Mutations in a minibinder against an anthranilate synthase amidotransferase subunit

The target was the amidotransferase component of anthranilate synthase / para-aminobenzoate synthase from an FCB group bacterium: MKILVLDNYDSFTYNLVYIVRELGYGKHMDIYRNDKIRLEDVAGYDKILLSPGPGVPEDAGIMPALLKQYGSEKDILGVCLGHQAIGEAYGSGLINLTEVVHGVASKIKVKEDLLFKGLPESFTVGRYHSWVIDESTLPSELEVIAKTPDGQIMAVRHVAHRVRGVQFHPESILTEHGVAMMQNWLGS

The starting design was a 64-residue minibinder: NKEKVEEFKKIVKEILKKNNIEIEFEVDPGLGQLQFPGPPDEEPKYLPDEVYKEIKEKQKEVLK

Predicted complex (target, then binder):
């Protein structure tokens, strides 16, 4: 099994990498910044972790093209910016929040999914973002698998492909069960 | 706690110096969240696993 971490120039990517290493997948992982790997070289990976990052998905190197070309055949987890890129790849819009969420702990309610196996149906996650997926534009290919109590999308999955996104940060000290969620994805 | 966060930052600096490692890091002053912004024009350097483990153990010890 080969894992690509696509690093979108984010300070949290380091913490994600260490969770992958701590779980024993370090020797299976290559890390490239989003503009330091060619799109054709992604073909050699089985799992792809799309990191958080600044700005919007269209400015994140090969990430939008990667989702278009490999979304039907690779096992993909997108975190924060990566989650937003998944939304856009399948036709969702994004909404800019009037207040940036920086280091906010929020309760989420989750649906049954391999990502949440063995976890409570509600738990706290850390949020660091200014954009969210616009639910009103969510295509039939994506379904919501986690929300805040006030209805903000916190996770999505593709109905047919192994593509999942989380708006929150599993690697944050504010996130309950972050290591367990990463293990659930990596071990699947 | 702001005072414990500053203590943790000092400990991280000491651990990195002891291991002859030069890497930029940040610790959120309110939460103590450890982050590595990385140089924009260079490939990021990652800590040896043992060094990272030591830092995380100290984080738990100091910020508990």
């Amino acid at each position: 099994m080969k894992i690509l971490v696509l690093d979108n120039y984010d300070s949290f990517t380091y913490n994600l990498v260490y969770i992958v290493r701590e779980l024993g997948y370090g020797k299976h992982m290559d890390i490239y910044r989003n503009d330091k790997i060619r799109l054709e070289d992604v073909a050699g990976y089985d799992k792809i972790l799309l990191s958080p990052g600044p700005g919007v998905p269209e400015d994140a190197g090969i990430m939008p093209a990667l989702l278009k070309q490999y979304g039907s055949e690779k096992d993909i987890l997108g975190v924060c910016l990566g989650h937003q890129a998944i939304g856009e790849a399948y036709g969702s819009g994004l909404i800019n929040l009037t207040e940036v969420v920086h280091g906010v702990a929020s309760k989420i309610k989750v649906k049954e999914d391999l990502l949440f196996k063995g976890l409570p149906e509600s738990f706290t996650v850390g949020r660091y973002h200014s954009w969210v997926i616009d639910e009103s534009t969510l295509p039939s290919e994506l379904e919501v698998i986690a929300k805040t109590p006030d209805g903000q999308i916190m996770a999505v999955r593709h109905v047919a492909h192994r593509v999942r996104g989380v708006q929150f940060h599993p690697e944050s000290i504010l996130t309950e069960h972050g290591v367990a969620m990463m293990q659930n994805w990596l071990g699947s | 706690n702001k005072e414990k966060v500053e203590e943790f930052k000092k400990i991280v600096k000491e651990i990195l110096k002891k291991n002859n490692i030069e890497i930029e890091f940040e610790v959120d002053p309110g939460l103590g969240q450890l982050q590595f912004p990385g140089p924009p024009d260079e490939e990021p350097k990652y800590l040896p696993d043992e060094v990272y483990k030591e830092i995380k153990e100290k984080q738990k010890e100091v910020l508990k």

The site centered on a target helix bearing Ser11, Phe12, Tyr14, Asn15, Tyr18, Arg21 and Glu22. It extended to Tyr9 and Arg33 in one direction, and to Tyr128 and the loop from His169 to Leu174 in another. All structures and binding outcomes here were predicted by computer, not measured.

In the starting model, the binder's second strand, including Leu31 through Gln35, ran from that target loop to the helix. A long binder loop then passed the target's Arg33 and Tyr14. From the binder's second helix, Asp49 formed a salt bridge with target Arg21, and Tyr52 lay against target Tyr14 and Tyr18.

The first mutant, Q33F/F36K, was predicted to boost binding greatly. Binder Gln33 had rested on target Phe12 and Ile173 and hydrogen-bonded to the Ile173 backbone, whereas Phe33 used its own backbone to bond to target Asn15. Binder Phe36 had leaned on target Tyr14 and shared a backbone hydrogen bond with Ser11, but Lys36 only grazed them. The binder shifted, bringing its Leu31 and Leu34 onto target Phe12. Covering that aromatic ring with leucines may have supplied the gain, though neither mutation could be credited alone. Both were carried forward as the running best.

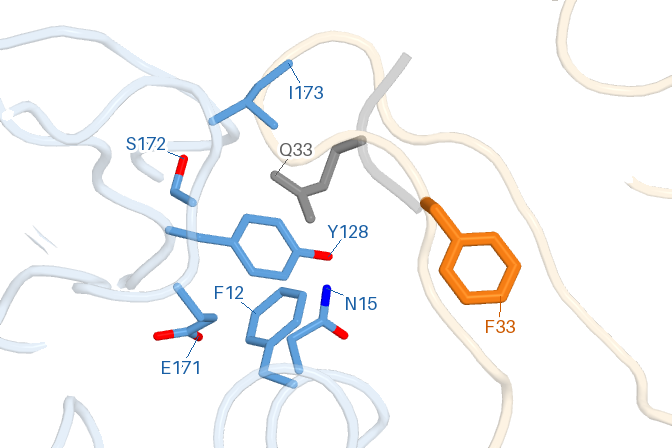
Q33F is shown with the old side chain in gray, the new one in orange, and target residues including Phe12, Asn15 and Ile173 in blue. Throughout, dashed lines are the polar contacts of just the one model drawn; the text goes by what most predictions agree on, which may be fewer bonds.

L31V/L34I was computed to be unfavorable and was set aside. Binder Val31 touched target Phe12, Tyr128 and Ser172, as the leucine had, and binder Ile34 kept target Phe12 while adding Ser11. Farther away, the salt bridge from binder Lys56 to target Glu22 disappeared. The local contacts did little to explain the result, although two side chains branched close to the backbone may have fitted this surface less comfortably than leucines.

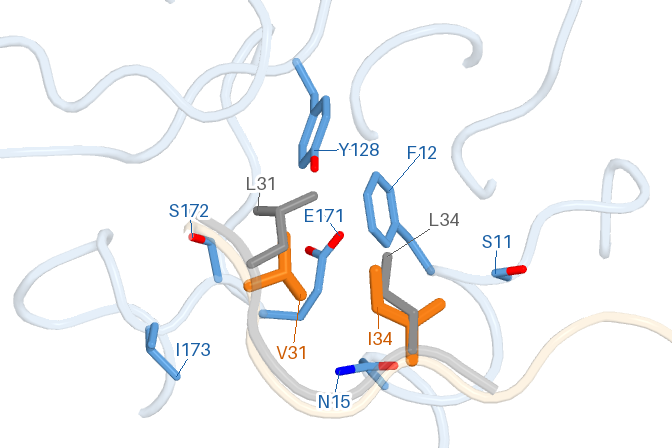
L31V/L34I is shown near target Ser11, Phe12, Tyr128 and Ser172.

F33P/L34I was predicted to diminish binding sharply relative to the running best. Binder Pro33 retained the backbone hydrogen bond to target Asn15, while binder residue 34 went from contacting target Phe12 to contacting Ser11. Proline lacks an amide hydrogen and restricts the backbone, so it plausibly distorted the strand, but its effect was not separated from that of the isoleucine.

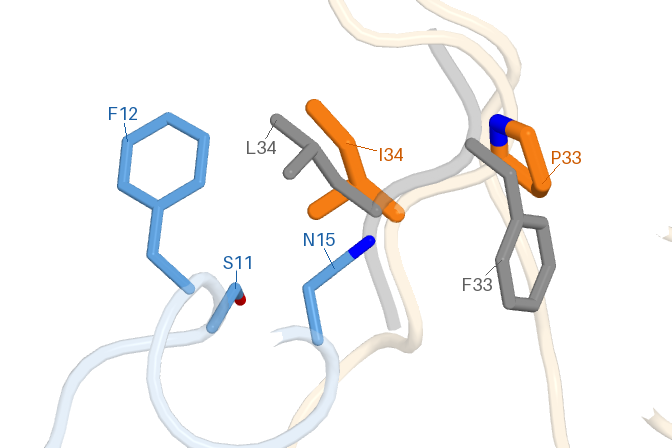
F33P/L34I is shown beside target Ser11, Phe12 and Asn15.

K36D/Y52I was computed to be favorable, and both mutations entered the running best. Binder Asp36 stayed as marginal to target Ser11 and Tyr14 as the lysine had been, and binder Ile52 sat against target Tyr18 like the tyrosine before it. The differences lay nearby: binder Leu34 reached target Ser11, binder Gln35 settled against target Tyr18, and a backbone hydrogen bond to target Arg33 passed from binder Gly38 to Pro37. A smaller residue at 52 may have made room around the target's Tyr18, or an acidic loop may have suited its Arg33 better than a basic one.

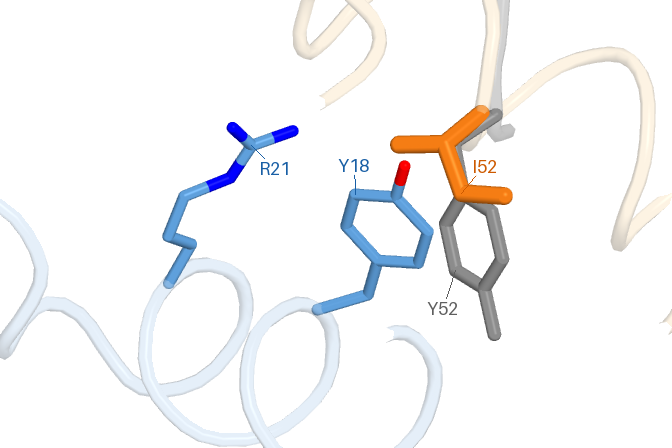
Y52I is shown with target Tyr18 and Arg21.

For Q35I/P37V, the computed outcome was strongly unfavorable. In the running best, binder Gln35 lay against target Tyr14 and Tyr18, hydrogen-bonding to Tyr18 and, through its backbone, to Ser11. Binder Pro37 covered target Tyr9, Asp10 and Ser11 and made a backbone bond to Arg33. The mutant could not be placed reliably on the target, so its contacts were unknown. Isoleucine has no amide to offer a tyrosine hydroxyl, and valine lacks proline's rigid ring, so either change could have done the damage.

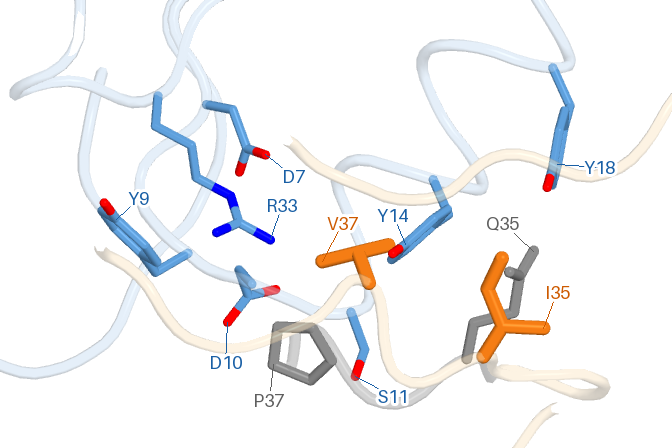
Q35I/P37V is shown laid onto the earlier design's pose, near target Tyr9, Ser11, Tyr14, Tyr18 and Arg33.

Q35K/I52Y was predicted to diminish binding substantially. Binder Lys35 hardly reached target Ser11 and Tyr14, giving up the glutamine's hydrogen bonds and its hold on Tyr18, while the restored binder Tyr52 still met that ring. Binder Lys45 and Leu47 also lost contacts with the two target tyrosines, and new contacts at target Ser172 and Ile173 did not compensate. A neutral amide probably suited this aromatic patch better than a charged amine, although the reversal at 52 may have contributed.

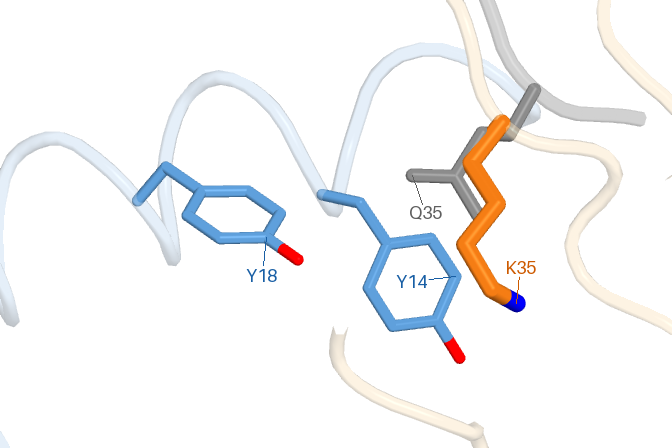
Q35K is shown next to target Tyr14 and Tyr18.

The single mutation G32W was computed to be highly unfavorable. Binder Gly32 had only brushed target Ile173, and the tryptophan made similarly faint contact with target Tyr14 and Asn15. Binder Tyr46 left target Tyr18 and gained a hydrogen bond to Asp7. The large ring thus found no surface to bury itself against, suggesting that this strand position benefited from glycine's small size or backbone freedom.

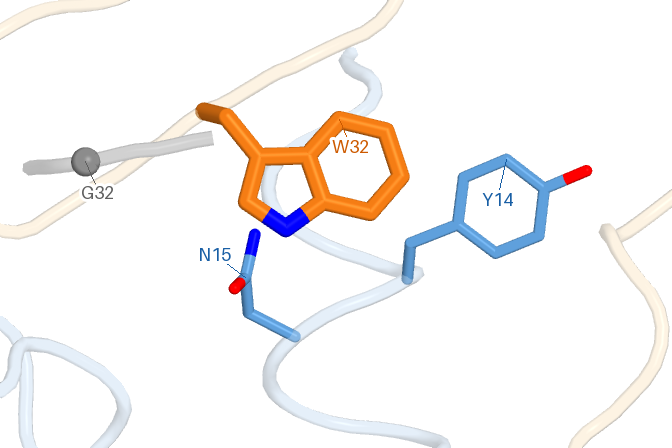
G32W is shown near target Tyr14 and Asn15, with the old binder laid onto the new pose.

With Q35E/K56V, binding was predicted to diminish greatly. No dependable bound arrangement emerged from which to read new contacts. Glutamate kept the shape of binder Gln35 but put a negative charge where the amide had met target Tyr14 and Tyr18, and valine could not replace the salt bridge from binder Lys56 to target Glu22. Both were plausible costs, and the running best stayed unchanged.

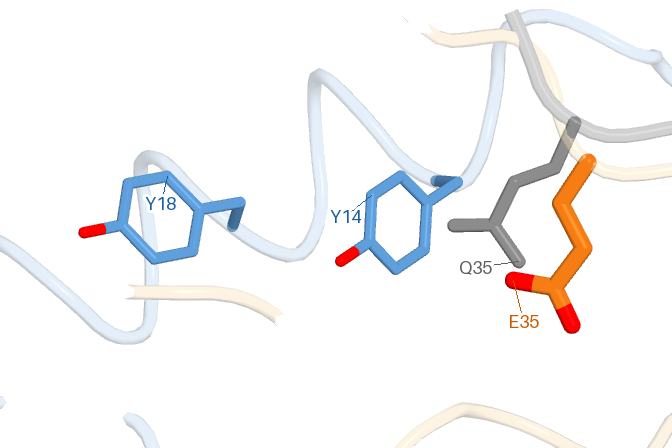
Q35E is shown with target Tyr14 and Tyr18.

F33V/K56Y was computed to be very unfavorable. Binder Val33 lost the backbone bond to target Asn15 and merely skimmed Ser11, Phe12 and Tyr14. Binder Tyr56 lay on target Tyr18 instead of pairing with Glu22. The binder moved, gaining hydrogen bonds at target Tyr128, Ser172 and Ile173 but pulling its own Gln35 away from target Tyr18. The gains at one end of the site apparently could not offset a looser hold on the helix.

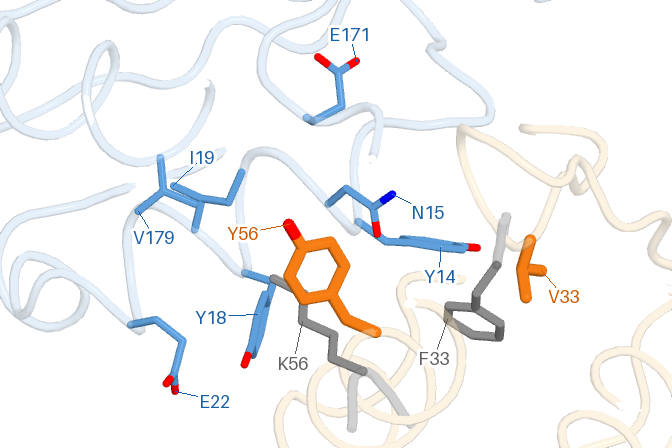
F33V/K56Y is shown among target residues including Tyr14, Asn15, Tyr18 and Glu22.

L31M was predicted to boost binding and was carried into the running best. Binder Leu31 had been touching target Phe12 and Tyr128. Methionine kept both, extended to target Asn15, Glu171 and Ser172, and made a backbone hydrogen bond to Tyr128. Its neighbors engaged too: binder Asp28 hydrogen-bonded to target Tyr128, and the backbone of binder Gly30 bonded to target Ser172 and Ile173. Binder Pro37 did lose its contact with target Tyr9. The longer, unbranched side chain probably threaded farther between the target helix and loop, letting the adjacent backbone draw close.

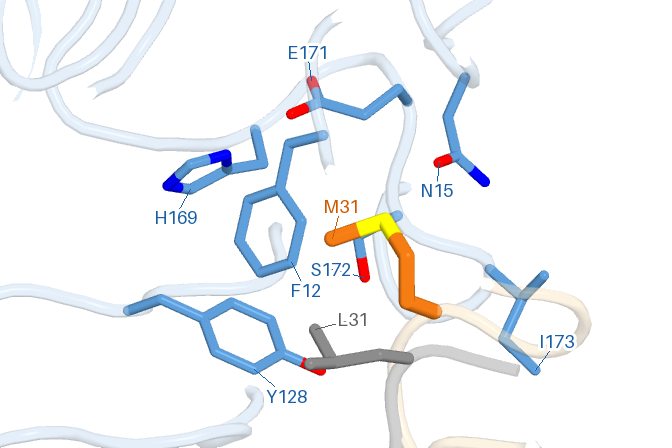
L31M is shown with target Phe12, Asn15, Tyr128, Glu171 and Ser172.

D28E/M31L was computed to be unfavorable against this running best. Binder Glu28 lost the aspartate's hydrogen bond and packing with target Tyr128 and scarcely reached His102. Binder Leu31 retained only target Tyr128, and binder Gly30 lost its bonds to target Ser172 and Ile173. Undoing the methionine could account for the decline, so the cost of the longer acid at 28 remained uncertain.

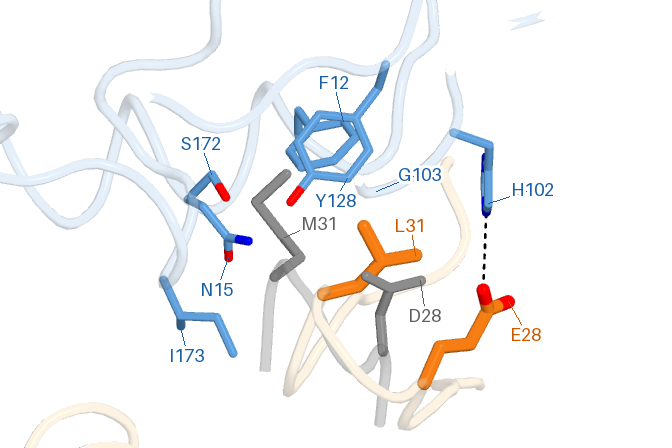
D28E/M31L is shown near target Phe12, His102, Tyr128 and Ser172.

On its own, G30I was predicted to diminish binding, and it was not kept. Binder Gly30 had made backbone hydrogen bonds to target Tyr128, Ser172 and Ile173, which isoleucine exchanged for nonpolar contact with target Gly103 and Leu174. Binder Asp28 and Met31 also lost their hydrogen bonds to target Tyr128. The added bulk likely held the binder loop away from its polar partners, at a cost greater than the new packing repaid.

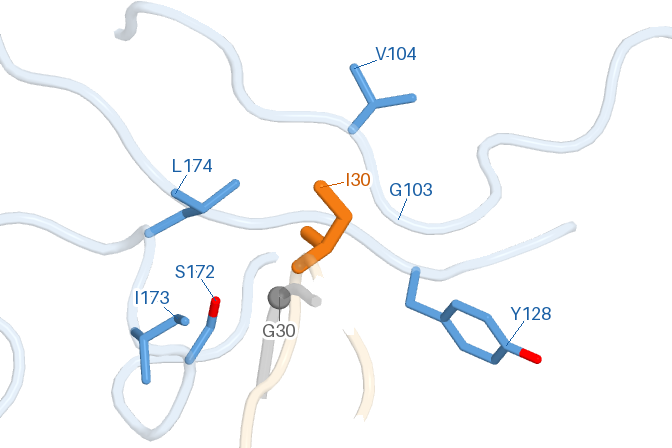
G30I is shown with target Gly103, Tyr128, Ser172, Ile173 and Leu174.

The combination G30I/Y46R was computed to be strongly unfavorable, and it yielded no trustworthy model of the complex. In the running best, binder Tyr46 lay on a largely hydrophobic target patch of Tyr14, Val17, Tyr18 and Ile31. Because G30I alone had been less damaging, the further loss pointed to Y46R, at least in this background. A charged, flexible arginine was presumably a poor substitute for an aromatic ring there.

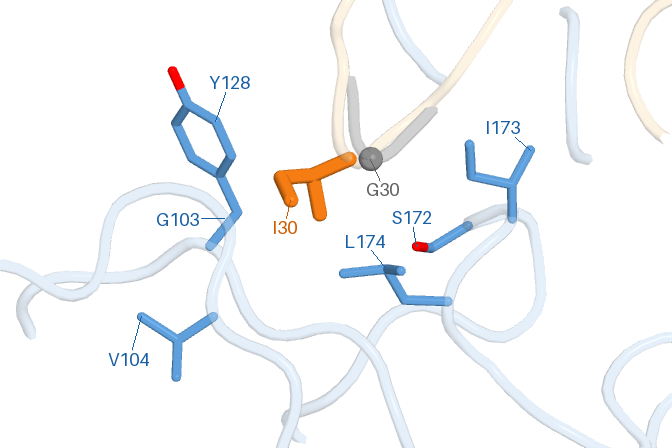
The G30I mutation of this pair is shown near target Gly103, Tyr128, Ser172 and Ile173.

F33V/I52Y was predicted to diminish binding by a wide margin. Binder Val33 lost the backbone bond to target Asn15 and sat at the fringe of Ser11 and Phe12. Binder Tyr52 actually made broader contact than isoleucine, meeting target Tyr14, Asn15 and Tyr18 and hydrogen-bonding to Asn15. However, the binder repositioned, and its Gly30 and Met31 lost their backbone bonds to target Tyr128. Richer contact at one position seemingly mattered less than the seating of the strand.

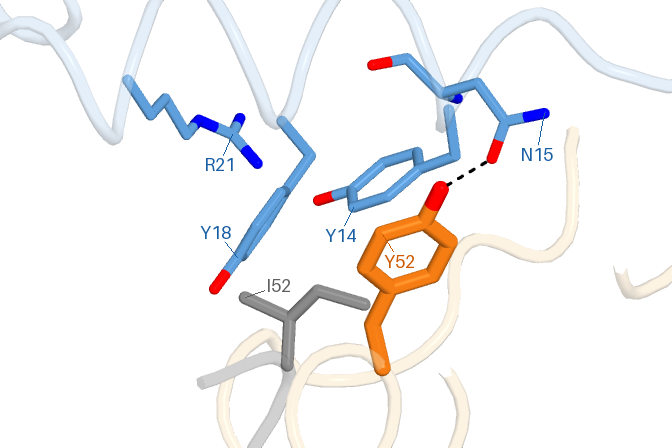
I52Y is shown beside target Tyr14, Asn15, Tyr18 and Arg21.

For F33T/I52V, the computed effect was heavily unfavorable. Binder Thr33 gave up the bond to target Asn15 and made only glancing contact with Ser11 and Phe12, while binder Val52 stayed on target Tyr18. Binder Met31 picked up a backbone bond to target Asn15, but it and Gly30 lost theirs to target Tyr128. The resemblance to the preceding mutant, despite a very different residue at 52, suggested that removing Phe33 was the shared problem.

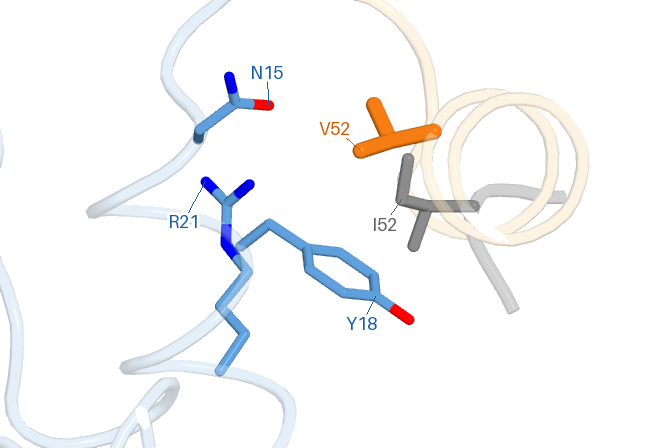
I52V is shown with target Asn15, Tyr18 and Arg21.

The best design overall carried L31M/Q33F/F36D/Y52I, had a confidently modelled interface, and was predicted to bind far better than the start: NKEKVEEFKKIVKEILKKNNIEIEFEVDPGMGFLQDPGPPDEEPKYLPDEVIKEIKEKQKEVLK

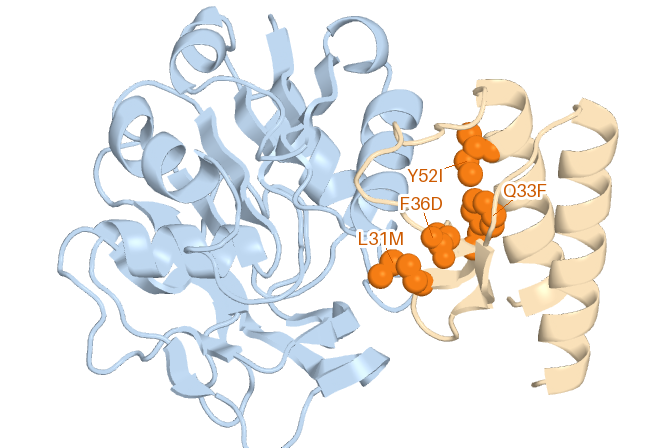
The whole final complex is shown with the target in pale blue, the binder in pale orange, and the side chains that differ from the start as orange spheres.

Taken together, the predictions favored a binder that held the target helix and the region around Tyr128 and Ser172 at once. At the Tyr128 end, that meant a flexible hydrophobic methionine at binder position 31 and a glycine at 30 whose backbone could approach closely, supported by a hydrogen bond from Asp28. Along the binder strand, they favored glycine over tryptophan at 32, phenylalanine at 33, leucine at 34 against target Phe12, and a neutral glutamine at 35 against target Tyr14 and Tyr18. The evidence for positions 33 to 35 came entirely from paired mutations, and the backbone contact of Phe33 did not explain why its ring was preferred.

Beyond the strand, the favored design offered loop backbone at Pro37, Pro40 and Glu42 to target Arg33, an aromatic Tyr46 to the patch around target Val17, and a nonpolar Ile52 to target Tyr18. Binder Asp49 and Lys56 complemented the charges of target Arg21 and Glu22, while position 36 needed little direct contact. The predictions disfavored bulk at either glycine, arginine at 46, and mutants that put proline, valine or threonine at 33, a charge or isoleucine at 35, or an uncharged residue at 56.